# Substitutions in an antibody Fv against an anti-sigma factor antagonist

The target was an anti-sigma factor antagonist from the Terrabacteria group, possibly a single domain of it: MEVIQSIVQNVNVVRLAGDLDGNTAPGVQAQIMTLTSPNVKMILDMSGVSFMSSAGLRMLLVMYRTIMSQSGKVVLVGLSEDIRDTMLMTGFLDFFTYLETLDDGLKTFSL

Starting Fv, numbered sequentially along each chain: VH: DVQLQESGPSLVKPSQTLSLTCSVTGDSIKKQARSWIRKFPGNRLEYMGYVTYNGLTEYNPSLKSRISITRDTSKNQYYLDLNSVTTEDTATYYCANVELDYWGQGTLVTVSA VL: DIVLTQSPATLSVTPGNSVSLSCRASQSILRMLHWYQQKSHESPRLLIKYSSSLESGIPSRFRGRGRGTRFRLSINSVETEDFGMYFCQQLFEYPPTFGGGTKLEIK

Backbone model:
């Protein structure tokens, strides 16, 4: 599991690559938490994620709650069909703005 | 064929440390996080905590001051230490994949004077 | 912690009849609920993921449904191999918690 961070005009772009499961999600959560701050603007690029377990879903919820509690905003981009269907089936998709591409995500922040 | 097998003492005295080993055998190329769960008399299940392959842990807050979960990746073994046990820690102890999709056979540990 | 309440505690059934088991959560857990079976002297076996997804190798007579706070496990035409304990488990919030179980026994 890789976590690649970059900044595009004050937006934190965080790309995940690999499986997001009970073995990898704790480490990903720890890394993402170092990137949160008041009013953070974040795009989580999941285009490299082929599998997500319940631990991955729970990590996304913790991230969402932390960012929202600090008046930030997070959007998801690049969900595979299988992951999007899982998030829809579980009800998690209701918490997130999700878009197909990174460019679409950047437009959400007027970029 | 991957198997999880718990081992350790079946009898522990109050105030001592309960120490268990989870041995993973068979062919496995995938790095795994492992959990410990216990089942009390009367069928109540309690999730105890996990350790990831790289050593990150999270414990049930109810056990936080008494529990330690560790691993030795060279032996493919995972360990549970529960300090300062009482008779209320009598239970069947299971190791499992962190996703709880596969469980070991369990080992009964009795805490008695 | 999220409390899961299972009912009934014991359910007696003649093989061939259908049954339904209940699990109620103390707060909404969306669909983040698994069902397990545990027979005597065996470890728990995962039956259903995320309220309704049947695990590989589990017979189609098992069906789960529900969301929010109310969930059900149904067994259509119970077979003798189905007797044992059934547990629900939430994965919405750490730590994961389990229901107290329903014992399915022969009438």
């Amino acid at each position: 599991m890789e976590v690649i961070q970059s900044i595009v005009q004050n937006v934190n772009v965080v790309r995940l690559a690999g499986d997001l499961d009970g073995n990898t999600a704790p480490g990903v959560q720890a890394q993402i938490m170092t990137l949160t701050s008041p009013n953070v603007k974040m795009i989580l690029d999941m285009s490299g994620v082929s599998f997500m377990s319940s631990a991955g879903l729970r990590m996304l919820l913790v991230m969402y709650r932390t960012i929202m509690s600090q008046s930030g905003k997070v959007v998801l981009v690049g969900l595979s069909e299988d992951i999007r269907d899982t998030m829809l089936m579980t009800g998690f998709l209701d918490f997130f703005t999700y878009l197909e591409t990174l460019d679409d995500g950047l437009k959400t922040f007027s970029l | 064929d991957v198997q999880l097998q718990e081992s350790g003492p079946s009898l522990v005295k109050p105030s001592q440390t309960l120490s268990l080993t989870c041995s993973v055998t068979g062919d496995s190329i995938k790095k795994q996080a492992r959990s410990w769960i216990r089942k009390f008399p009367g069928n109540r299940l309690e999730y105890m905590g996990y350790v990831t392959y790289n050593g990150l842990t999270e414990y049930n807050p109810s056990l936080k001051s008494r529990i330690s979960i560790t691993r030795d990746t060279s032996k493919n073994q995972y360990y549970l230490d529960l300090n300062s046990v009482t008779t209320e820690d009598t239970a069947t102890y299971y190791c499992a994949n962190v996703e709880l999709d596969y469980w070991g056979q369990g080992t009964l540990v009795t805490v008695s004077a | 912690d999220i409390v899961l309440t299972q009912s009934p505690a014991t359910l007696s059934v003649t093989p061939g009849n259908s049954v339904s088991l209940s699990c109620r959560a103390s707060q909404s857990i969306l669909r983040m609920l698994h069902w397990y079976q545990q027979k005597s002297h065996e470890s728990p076996r995962l039956l259903i993921k995320y309220s309704s997804s049947l695990e590989s190798g589990i017979p189609s007579r098992f069906r789960g449904r529900g969301r929010g706070t109310r969930f059900r496990l149904s067994i259509n035409s119970v077979e003798t191999e189905d007797f044992g304990m059934y547990f629900c488990q939430q994965l919405f919030e750490y730590p994961p918690t389990f229901g107290g179980g329903t014992k399915l026994e022969i009438k």

Nothing here rests on binding measurements; every structure and outcome was predicted.

## Step 1: VH L56N + VL Y50I

This pair underperformed the starting design in silico by a wide margin. VH L56, in CDR-H2, had rested against target P26. VL Y50, in CDR-L2, had hydrogen-bonded to the backbone of target S54 and packed against target S54, L57, M89 and T90. The variant could not be placed reliably on the target. Losing that well-connected aromatic ring was a plausible cause, although the polar asparagine may also have contributed.

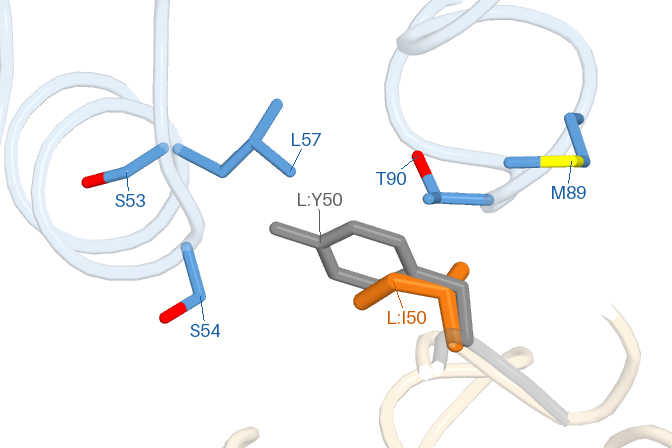
VL Y50I, overlaid on the parent's pose near target S53, S54, L57, M89 and T90, with the old side chain gray, the new one orange and target residues blue. In every panel, a dashed line is a polar contact in that particular model; the discussion ignores those that don't recur across predictions.

## Step 2: VL S53T

Predicted binding was essentially unchanged, and the starting design remained the parent sequence. Serine and threonine at this CDR-L2 position both merely grazed target M89, so the extra methyl group apparently had little to engage.

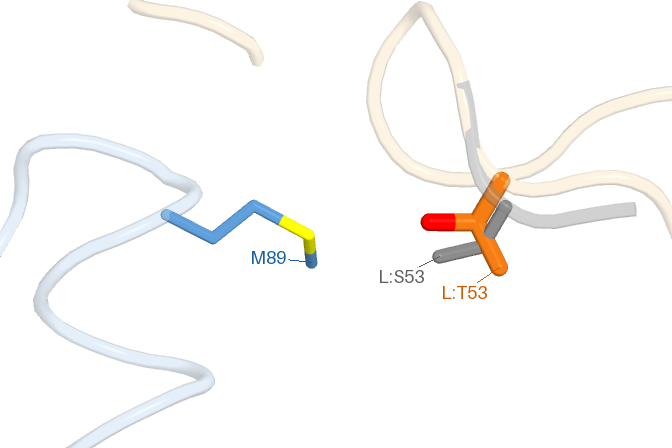
VL S53T beside target M89.

## Step 3: VH L56I + VL F92L

The variant was superior by the score and became the parent sequence. VH I56 kept the contact with target P26, while VL L92, in CDR-L3, lay against target L61 and F92 as the phenylalanine had. VH T52 also gained a contact with target N23. Both substitutions changed shape while staying hydrophobic, which suggested a better fit, though neither was tested alone.

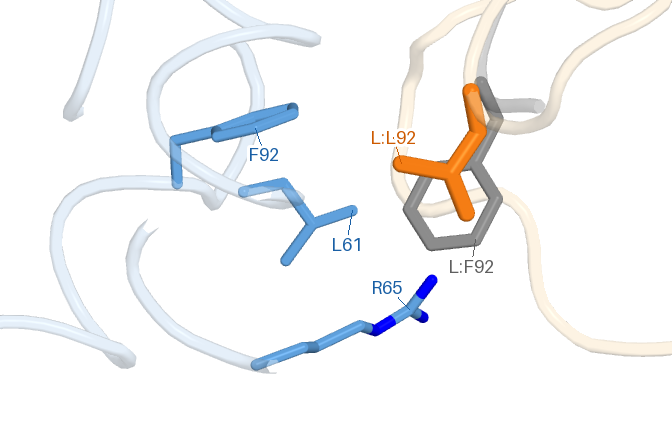
VL F92L with target L61, R65 and F92.

## Step 4: VL S53T

On the new parent sequence, this substitution again made no appreciable difference in silico and was dropped. Threonine, like serine, only brushed target M89.

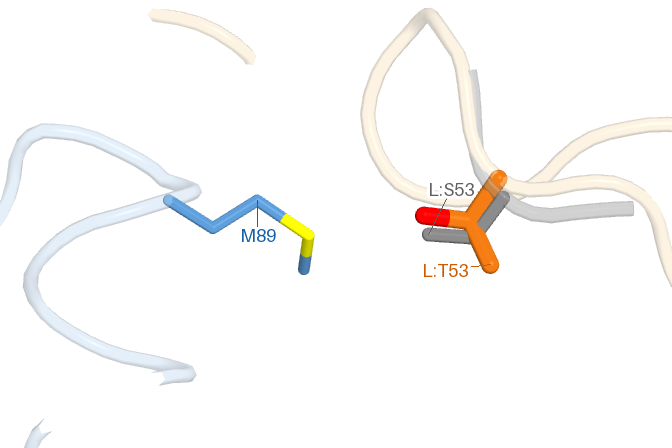
VL S53T near target M89.

## Step 5: VL M32Q + VL E93R + VL Y94I

Together, these were predicted to diminish binding sharply. VL M32, in CDR-L1, had nestled against target L57, T90 and F92. In CDR-L3, VL E93 had formed a salt bridge with target R65, and VL Y94 had lain against target R58. No dependable binding arrangement emerged. Each substitution had a possible cost: an amide in a largely hydrophobic patch, a positive charge facing arginine, or the loss of an aromatic surface.

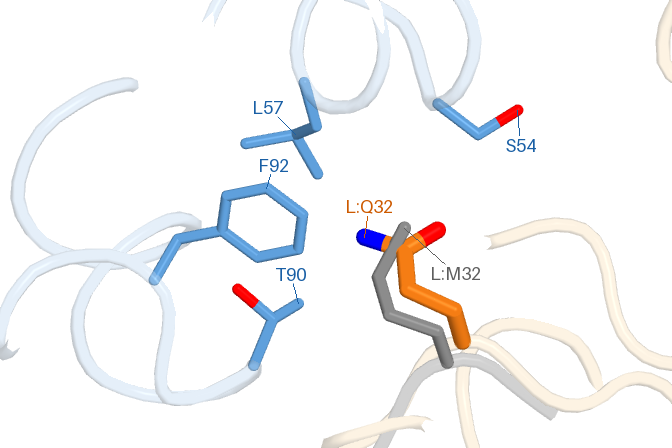
VL M32Q, overlaid on the parent's pose, with target S54, L57, T90 and F92.

## Step 6: VH K31E + VH E99D

This variant was expected to be a much weaker binder than the parent sequence. VH K31, in CDR-H1, had scarcely reached target N23. VH E99, in CDR-H3, had hydrogen-bonded to target S53, S54 and the backbone of G22. Aspartate keeps glutamate's charge with a shorter reach, but the modelled complex was too uncertain to show whether that mattered.

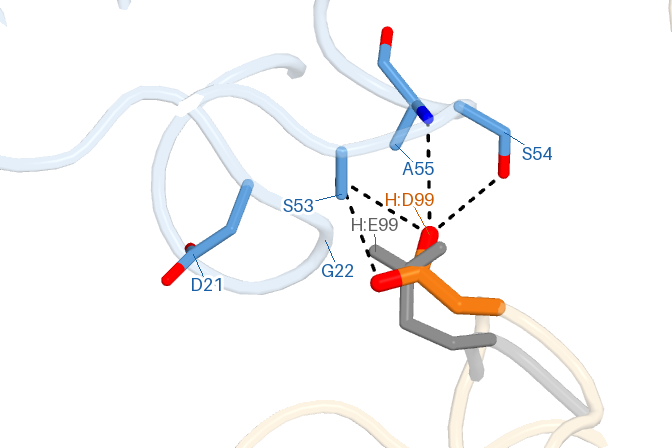
VH E99D with target D21, G22, S53, S54 and A55.

## Step 7: VH K31E

Alone, this substitution was about level with the parent sequence by the score and was not kept. A glancing contact with target N23 became a backbone hydrogen bond, while neighboring VH K30 lost its salt bridge to target D19. The gain and loss may have offset each other.

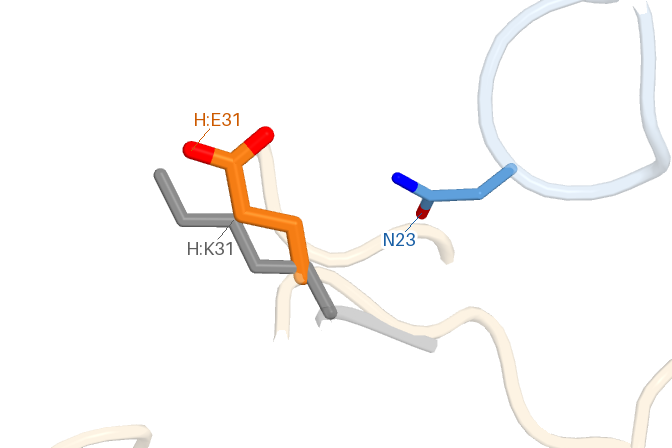
VH K31E beside target N23.

## Step 8: VH K31E + VH E99D + VL S53K

The combination was inferior by the score. VH D99 kept the glutamate's hydrogen-bond partners and added the backbone of target A55. VL K53 packed against target M89, which serine had only grazed, and VH E31 stayed marginal to target N23. Losses elsewhere may have outweighed the gains: VH K30 gave up its salt bridge to target D19, and target N23 lost its packing with VH T52 and its hydrogen bond to the VH Y53 backbone.

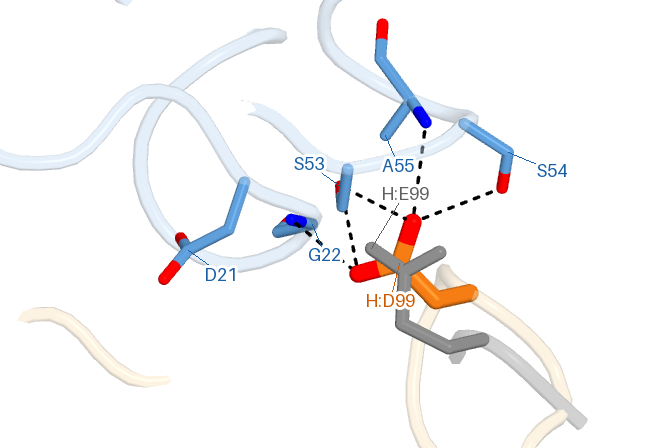
VH E99D among target D21, G22, S53, S54 and A55.

## Step 9: VL R31V + VL E93Q

A large drop in binding was predicted for this pair. VL R31, in CDR-L1, had hydrogen-bonded to the backbones of target M89 and T90 and packed against T90. Valine lacks arginine's reach and side-chain donors, while glutamine at VL 93 lacks the charge for a salt bridge with target R65. Either loss could explain why no convincing complex formed.

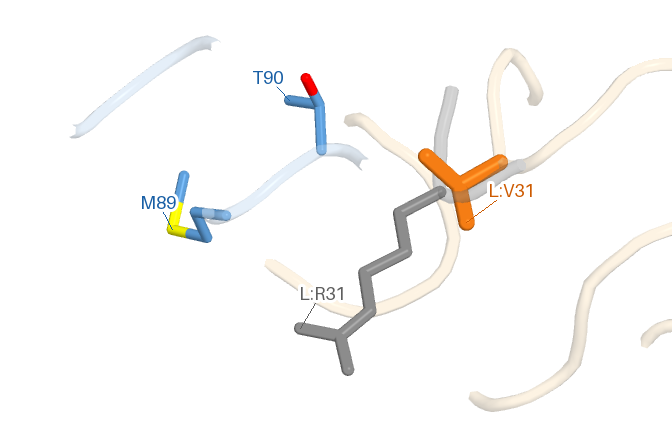
VL R31V with target M89 and T90.

## Step 10: VH Q32L + VL E93W

In silico, this variant badly underperformed the parent sequence. VH Q32, in CDR-H1, had only skimmed target N23, whereas VL E93 had paired with target R65. The new contacts could not be established. Replacing the acid with a bulky neutral ring seemed the likelier problem, though it was not isolated.

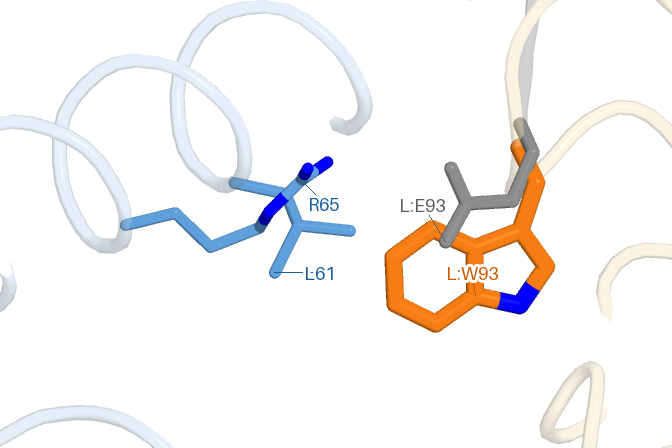
VL E93W with target L61 and R65.

## Step 11: VH K31Y + VH A33D + VL E93R

These substitutions left the design far inferior by the score. VH K31 had been peripheral, but VH A33, also in CDR-H1, had sat against target N23 and made a backbone hydrogen bond to it. The variant's placement was unreliable. Aspartate may have crowded that close contact, and arginine at VL 93 may have repelled target R65.

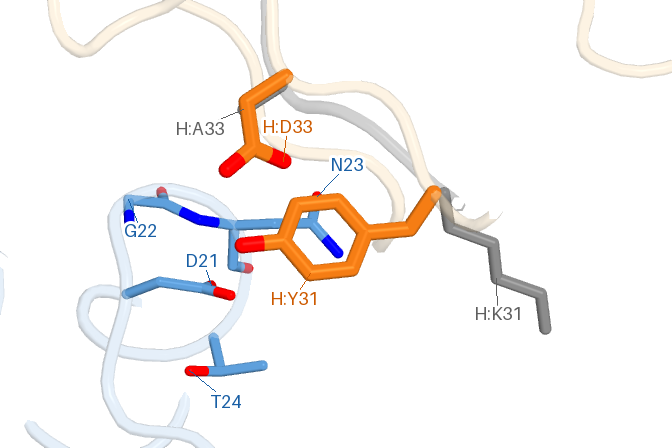
VH A33D + VH K31Y, overlaid on the parent's pose, with target D21, G22, N23 and T24.

## Step 12: VL L30Y + VL R31K

Much weaker binding was expected from this CDR-L1 pair. VL L30 had lain against target F92 and F95, next to the hold of VL R31 on target M89 and T90. With no trustworthy model of the variant, the reasons stayed tentative: tyrosine may have been too large, or lysine, despite its charge, may not have reproduced arginine's hydrogen bonding.

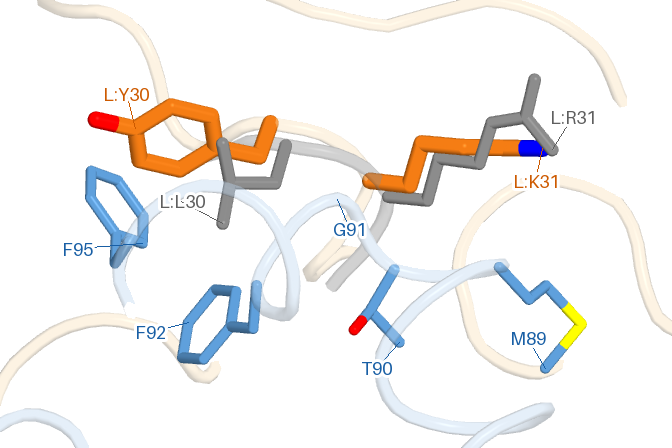
VL L30Y + VL R31K with target M89, T90, G91, F92 and F95.

## Step 13: VH Q32F + VH E99D + VL L91A

This trio was predicted to boost binding and was carried into the parent sequence. VH F32, like the glutamine, hardly met target N23. VH D99 kept hydrogen bonds to target G22 and S53 and exchanged target S54 for the backbone of A55. In CDR-L3, VL L91 had packed against target S54, whereas alanine only brushed target S54 and R58.

Elsewhere, new packing joined VL R31 to target M89, VL M32 to target S54 and VL Y50 to target T86. VH A33 and T52 stopped packing against target N23, and VH K30 lost its salt bridge. The shorter side chains may have let VL settle closer. Since VH E99D had also appeared in underperforming variants, the credit belonged to the combination.

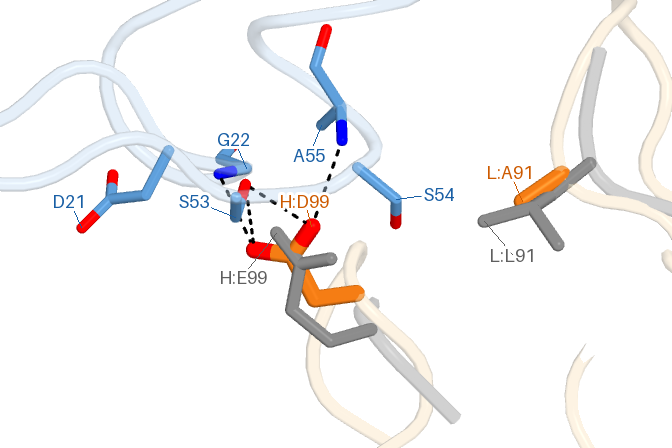
VH E99D + VL L91A with target D21, G22, S53, S54 and A55.

## Step 14: VH R34V

This substitution outperformed the parent sequence in silico and was retained. Neither arginine nor valine at this CDR-H1 position made a consistent contact with the target, so the contacts did not explain the gain.

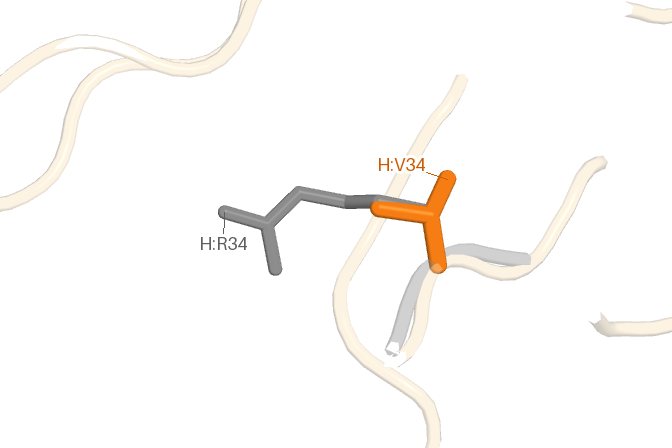
VH R34V, with no target residue near enough to draw.

## Step 15: VH K31E

Expected binding stayed about the same, and the parent sequence stood. Glutamate, like lysine, made only glancing contact with target N23, suggesting that charge mattered little here.

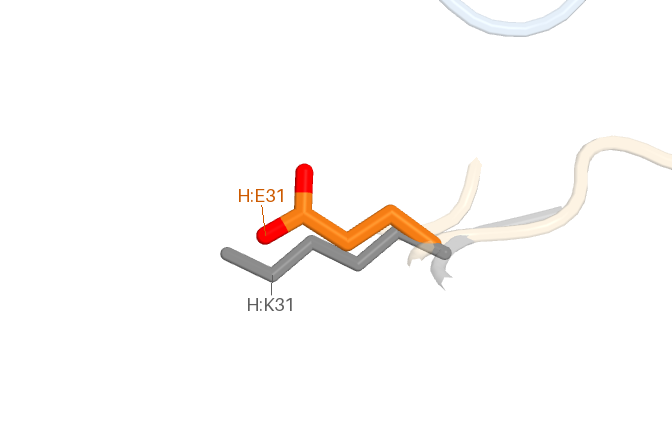
VH K31E, with no target residue within drawing range.

## The resulting design

The best design came from step 14 and was far superior to the start by the score. It carried VH Q32F + R34V + L56I + E99D and VL L91A + F92L.

Final sequence: VH: DVQLQESGPSLVKPSQTLSLTCSVTGDSIKKFAVSWIRKFPGNRLEYMGYVTYNGITEYNPSLKSRISITRDTSKNQYYLDLNSVTTEDTATYYCANVDLDYWGQGTLVTVSA VL: DIVLTQSPATLSVTPGNSVSLSCRASQSILRMLHWYQQKSHESPRLLIKYSSSLESGIPSRFRGRGRGTRFRLSINSVETEDFGMYFCQQALEYPPTFGGGTKLEIK

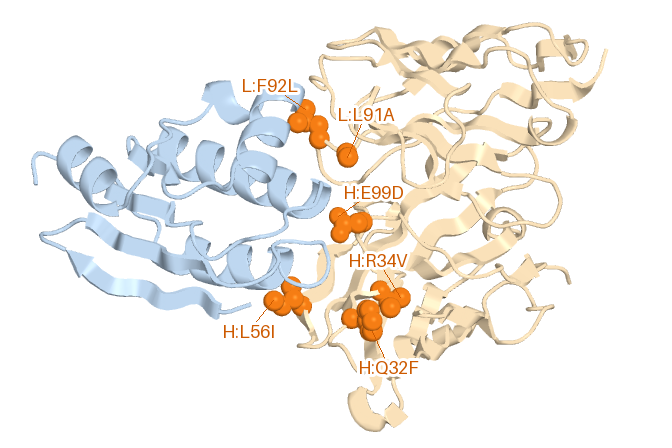
The whole final complex, with the target pale blue, the binder pale orange and side chains that differ from the start as orange spheres.

## What the predictions favored

On VL, the predictions favored hydrophobic side chains at L30, M32 and L92 against the target's helical patch of L57, L61, T90, F92 and F95. Aromatic VL Y50 and long, basic VL R31 combined packing with hydrogen bonds to the target backbone. Acidic VL E93 met target R65, and aromatic VL Y94 met target R58.

On VH, they favored Y50, T52 and a hydrophobic residue at 56 around target P26, small A33 beside target N23, and V98 against target G22. An acid at VH 99 supplied hydrogen bonds to target G22 and S53, with aspartate favored only alongside VH Q32F + VL L91A. Valine was preferred to arginine at VH 34.

The changes to avoid were those that disturbed VL L30, R31, M32, Y50, E93 or Y94, put asparagine at VH 56 or put aspartate at VH 33. All came in combinations, so individual blame remained uncertain, but every variant that removed the acid at VL 93 was predicted to bind far more weakly.